# Redesigning a minibinder for a HEPN domain protein

The surface this binder covers is mostly helical, with acidic side chains scattered among hydrophobic ones. It belongs to a SAV-6107-like HEPN domain-containing protein from Nocardiaceae. All structures and outcomes here are computed, so experiments might tell a different story.

Target sequence: MFEVMTNPVTGPTSGNSGKRGDVRNPASRRGSVLLDRADALLAQSVGAGGPADRFHSAYLAALRGAGAVLAAEGPAAGSKRTRTRNAWVLMAGAAPEFANWADYFAGHSGTRAAIEAGMSRTLTDLEADEFFVEVGRFLQAVEDHIGRGAGLDLRAS

Starting binder, 66 residues: MSVEEVREAFAEAARSSSPEEAYRKMEEILEAIQERFLSSPSSASTRRRMREALFVAREFFSLFRN

Each mutant is built on the current lead, the best design so far, and every change is in the binder.

1. Would F61H make the binder hold the target any differently? Yes, predicted binding is weaker. On the binder's third helix, F61 rests against target V46. Histidine keeps that contact, reaches target G47 and hydrogen-bonds to the V46 backbone, while binder S62 loses its bond to target D129. A hydrophobic ring may be worth more here than an extra hydrogen bond.

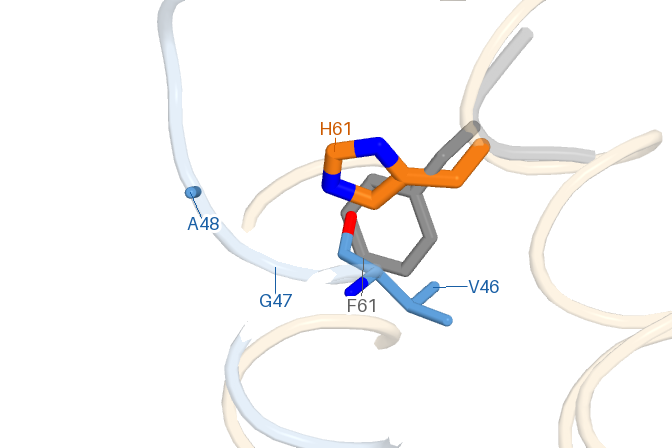
F61H near target V46, G47 and A48, with the old side chain gray, the new one orange and target residues blue. Throughout, dashed lines are the polar contacts of just the one model drawn; the text counts only contacts that most of the models share.

2. Does the R51N/R58I mutant have higher affinity than the current lead? No, predicted affinity is far lower. Binder R51 forms salt bridges with target D39 and E143, and R58 lies against target F132 and V133. The mutant cannot be placed reliably. Losing positive charge against an acidic surface is a plausible cause, though neither change is isolated.

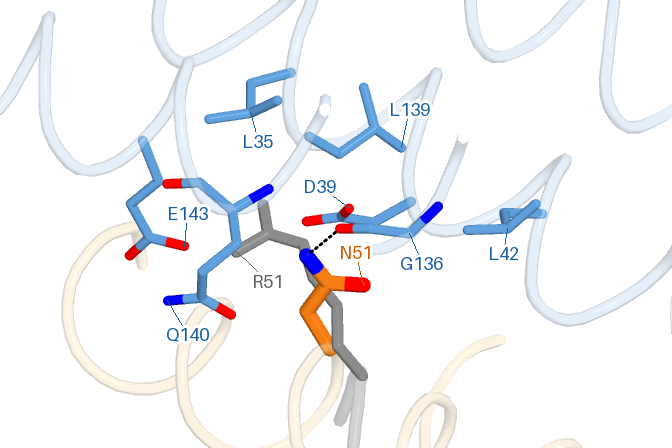
R51N among target residues including D39, L139 and E143.

3. Where does L30A/F37L/F55L stand relative to the current lead? Behind it in predicted binding. On the binder's second helix, A30 gives up leucine's contact with target V46, while L37 still meets target D39. Binder F55 covers target F132, V133 and G136, but leucine reaches only V133. The smaller side chains probably bury less hydrophobic surface.

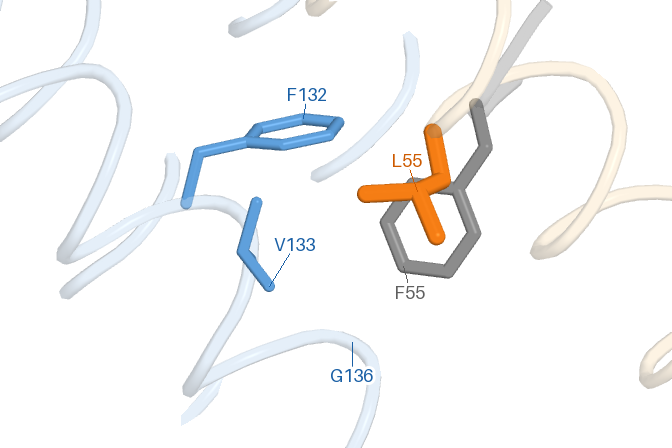
F55L beside target F132, V133 and G136.

4. Does the R47Q mutant bind more tightly than the current lead? No, modelled binding is much weaker. Binder R47 lies along target S32 and L35 and pairs with D36 and E143. With glutamine, no dependable binding arrangement emerges, suggesting that a shorter, neutral side chain cannot bridge those two acids.

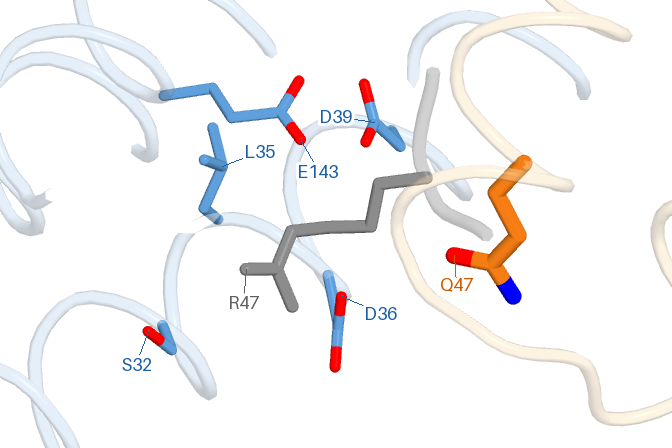
R47Q with target S32, L35, D36, D39 and E143.

5. Is binding enhanced by A44L? No, it is predicted to diminish. Alanine and leucine both sit against target E143, so the contacts do not explain the loss. A bulky hydrophobic group may be a poor neighbour for that acid.

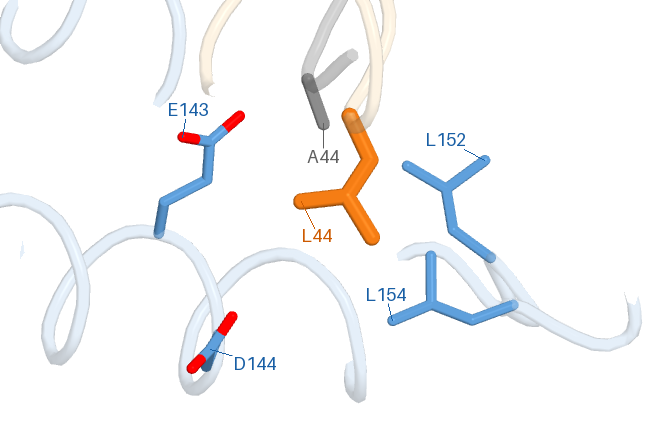
A44L near target E143, D144, L152 and L154.

6. Would R65D alter how well the binder holds on? Yes, predicted binding is stronger, and this mutant becomes the current lead. Near the binder's end, R65 pairs with target D129 but sits close to the positive target R54. Aspartate turns that likely repulsion into a salt bridge, which apparently outweighs its own proximity to the target's acidic D125 and D129.

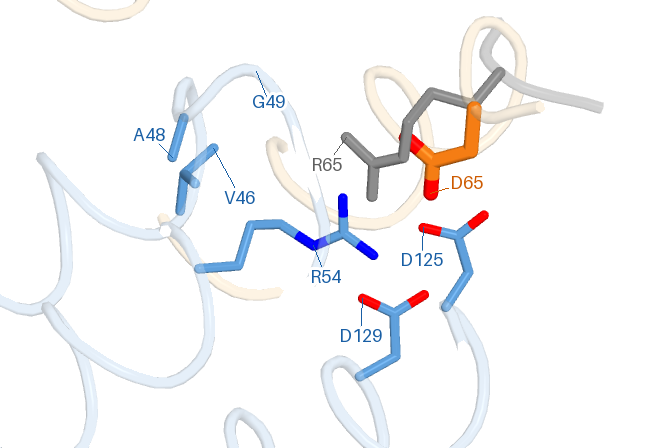
R65D with target residues including R54, D125 and D129.

7. Does M50S/F55R/D65L improve affinity over the current lead? No, computed affinity falls sharply. Binder M50 touches target D39 and D65 pairs with target R54, whereas neither replacement makes a lasting contact. Binder R55 keeps target V133 but loses F132 and G136. Any of these losses could contribute.

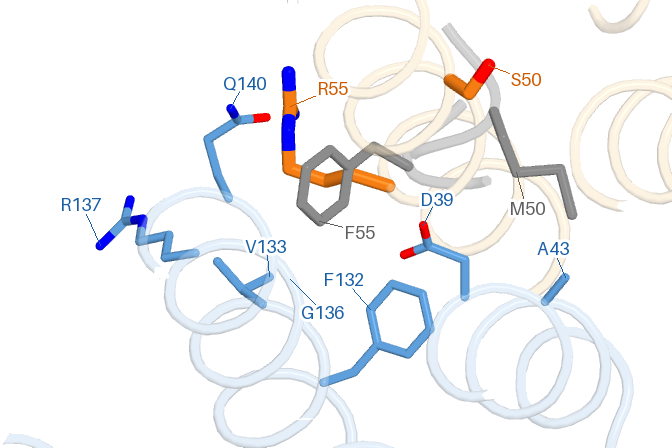
F55R and M50S near target D39, F132, V133 and G136.

8. How does R48G/R51A/L54M compare with the current lead? It falls far behind in predicted binding. The changes remove the salt bridges from binder R48 to target D144 and from R51 to target D39 and E143. They also replace the leucine nestled against target L42, A43 and V46. The mutant's placement is uncertain, so blaming the lost charges is only an inference.

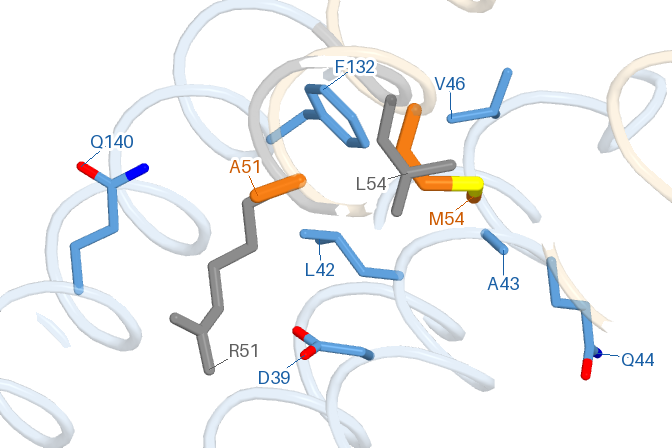
R51A and L54M laid onto the earlier design's pose, near target D39, L42, A43 and V46.

9. Does L30M/L54Y/F61Q grip the target more tightly? No, binding is expected to be far weaker. Binder L30, L54 and F61 all gather around target V46, and their replacements yield no trustworthy complex. Together, the altered shapes and added polarity probably disrupt this hydrophobic cluster.

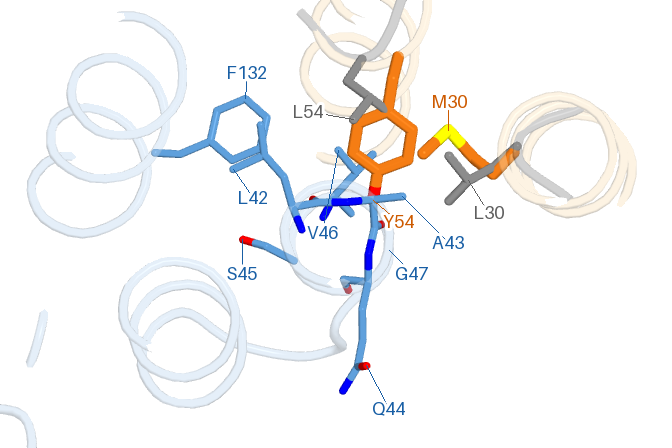
L54Y and L30M laid onto the earlier design's pose, near target L42, A43 and V46.

10. Is binding strengthened by Y23R/K25R/R48K? Yes, in the prediction, and all three changes enter the current lead. Binder Y23 only grazes target G47, whereas arginine hydrogen-bonds to its backbone. Binder position 25 makes no consistent contact either way, and K48 trades the salt bridge with target D144 for contact with Q140. The new hydrogen bond may help, but it is not tested alone.

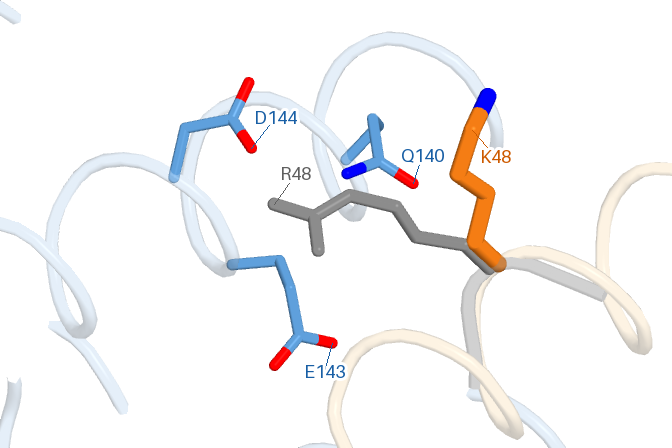
R48K beside target Q140, E143 and D144.

11. Would F61N make any difference to binding? Yes, the modelled interaction is weaker. Asparagine hydrogen-bonds to the backbone of target V46 but loses phenylalanine's contact with G47, and binder R58 loses its own bond to that backbone. As with histidine, a polar group seems a poor exchange for the phenyl ring.

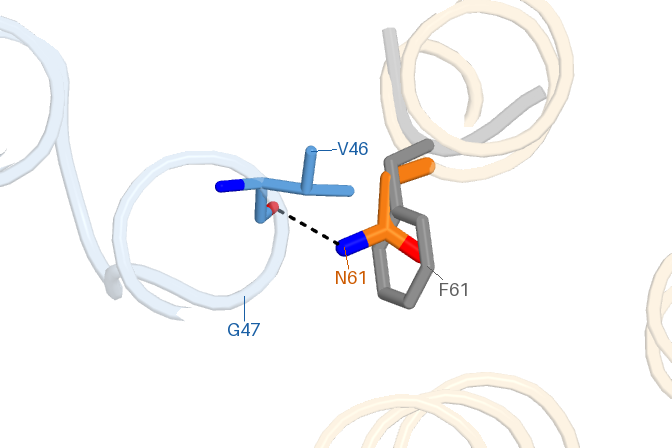
F61N next to target V46 and G47.

12. Does K48H/R51M show greater affinity than the current lead? No, predicted affinity is greatly reduced. Binder H48 only brushes target Q140. M51 settles against target L42, abandoning arginine's salt bridges to D39 and E143 and its hydrogen bond to Q140. Binder R47 also switches from target D36 to D39. The loss of this charged network is a likely explanation.

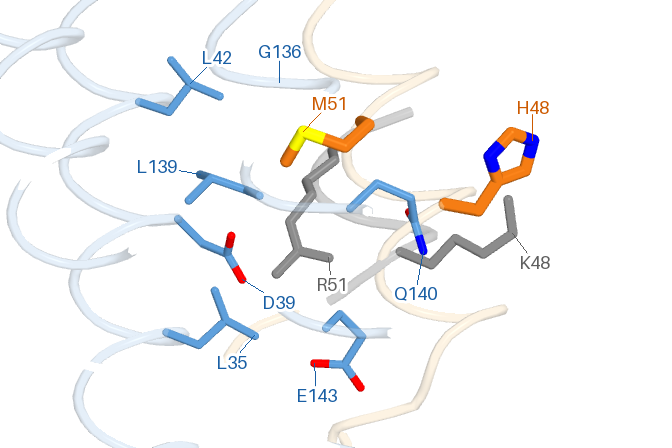
R51M and K48H near target D39, L42, Q140 and E143.

13. Where does L30I/S42D/L54F land against the current lead? Far behind in computed binding. Binder I30 and F54 touch the same target residues as the leucines they replace. In the binder's loop, S42 hydrogen-bonds to target D36, a contact that aspartate loses. Repulsion between the acids could be responsible, as could a poorer fit of the hydrophobic replacements.

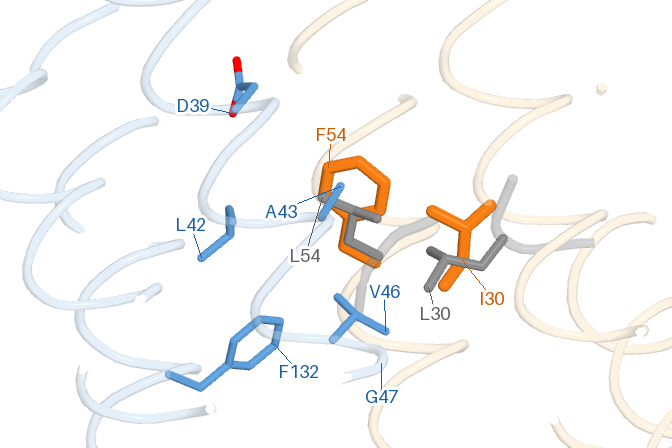
L54F and L30I around target L42, A43 and V46.

14. Does K48L/A57G/R58K bind more tightly than the current lead? No, it is predicted to bind more weakly. Binder L48 scarcely reaches target Q140, and position 57 remains marginal beside target V46. Binder K58 keeps the salt bridge to target D129 but loses the backbone bond to V46, while binder D65 parts from target R54. Glycine may also loosen the helix.

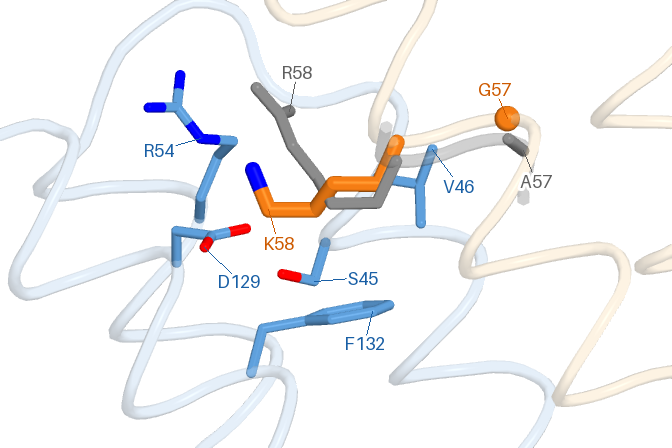
R58K and A57G near target V46, R54, D129 and F132.

15. Is binding improved by E27Q/M50L? Yes, predicted binding improves, making this the current lead. Binder Q27 lightly brushes target G47, where glutamate has no stable contact, and L50 meets target D39 as methionine does. Binder R47 gains a hydrogen bond to target S32. These small shifts do not clearly explain the gain, though shedding a negative charge may suit an acidic target.

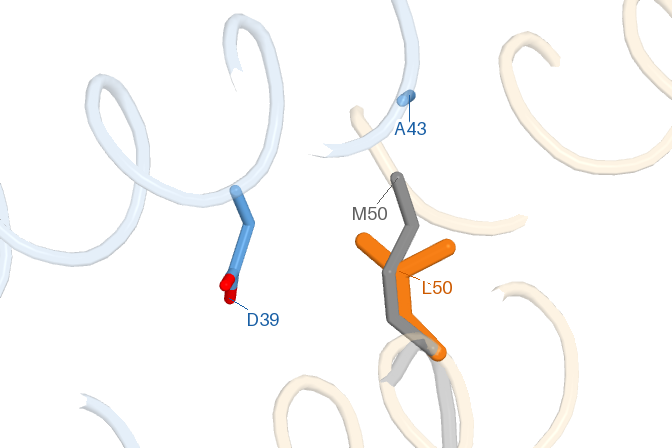
M50L beside target D39 and A43.

16. Would A44S leave the binder binding any differently? No, predicted binding is essentially the same, and the current lead keeps alanine. Serine also rests against target E143. Given the earlier result with leucine, size seems to matter more here than polarity.

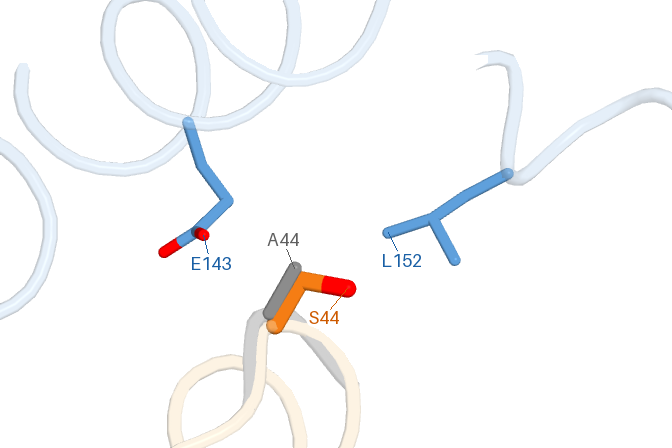
A44S near target E143 and L152, with the old binder laid onto the new pose.

The best design overall is mutant 15, which carries Y23R, K25R, E27Q, R48K, M50L and R65D. It is predicted to bind far better than the starting binder, and its interface is modelled with confidence.

Final sequence: MSVEEVREAFAEAARSSSPEEARRRMQEILEAIQERFLSSPSSASTRKRLREALFVAREFFSLFDN

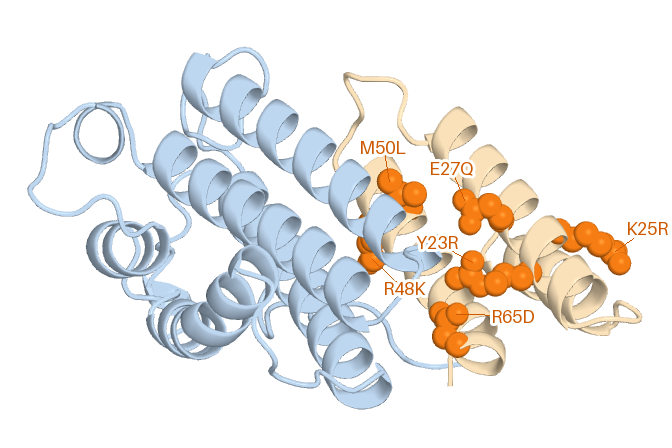
The whole final complex, with the target pale blue, the binder pale orange and side chains that differ from the start as orange spheres.

What does this target want from a binder? The predictions favor arginines at binder positions 47 and 51, reaching target D36, D39 and E143. The evidence is direct for R47, while R51 is only ever replaced alongside other changes. They also favor a hydrophobic cluster of binder L30, L54 and F61 around target V46, with binder F55 covering target F132 and V133.

Around that core, the preferred binder has a small residue at 44, a serine at 42 to bond with target D36, and an arginine at 58 linking target D129 to the V46 backbone. Local charge matters too: although the surface is largely acidic, aspartate is favored at binder position 65, opposite target R54.

The predictions argue against polar replacements for binder F61, bulk at 44 and neutral residues at 47 or 51. Less certainly, because the changes come in groups, they also discourage replacing binder L30, L54 or F55, or putting an acid at 42.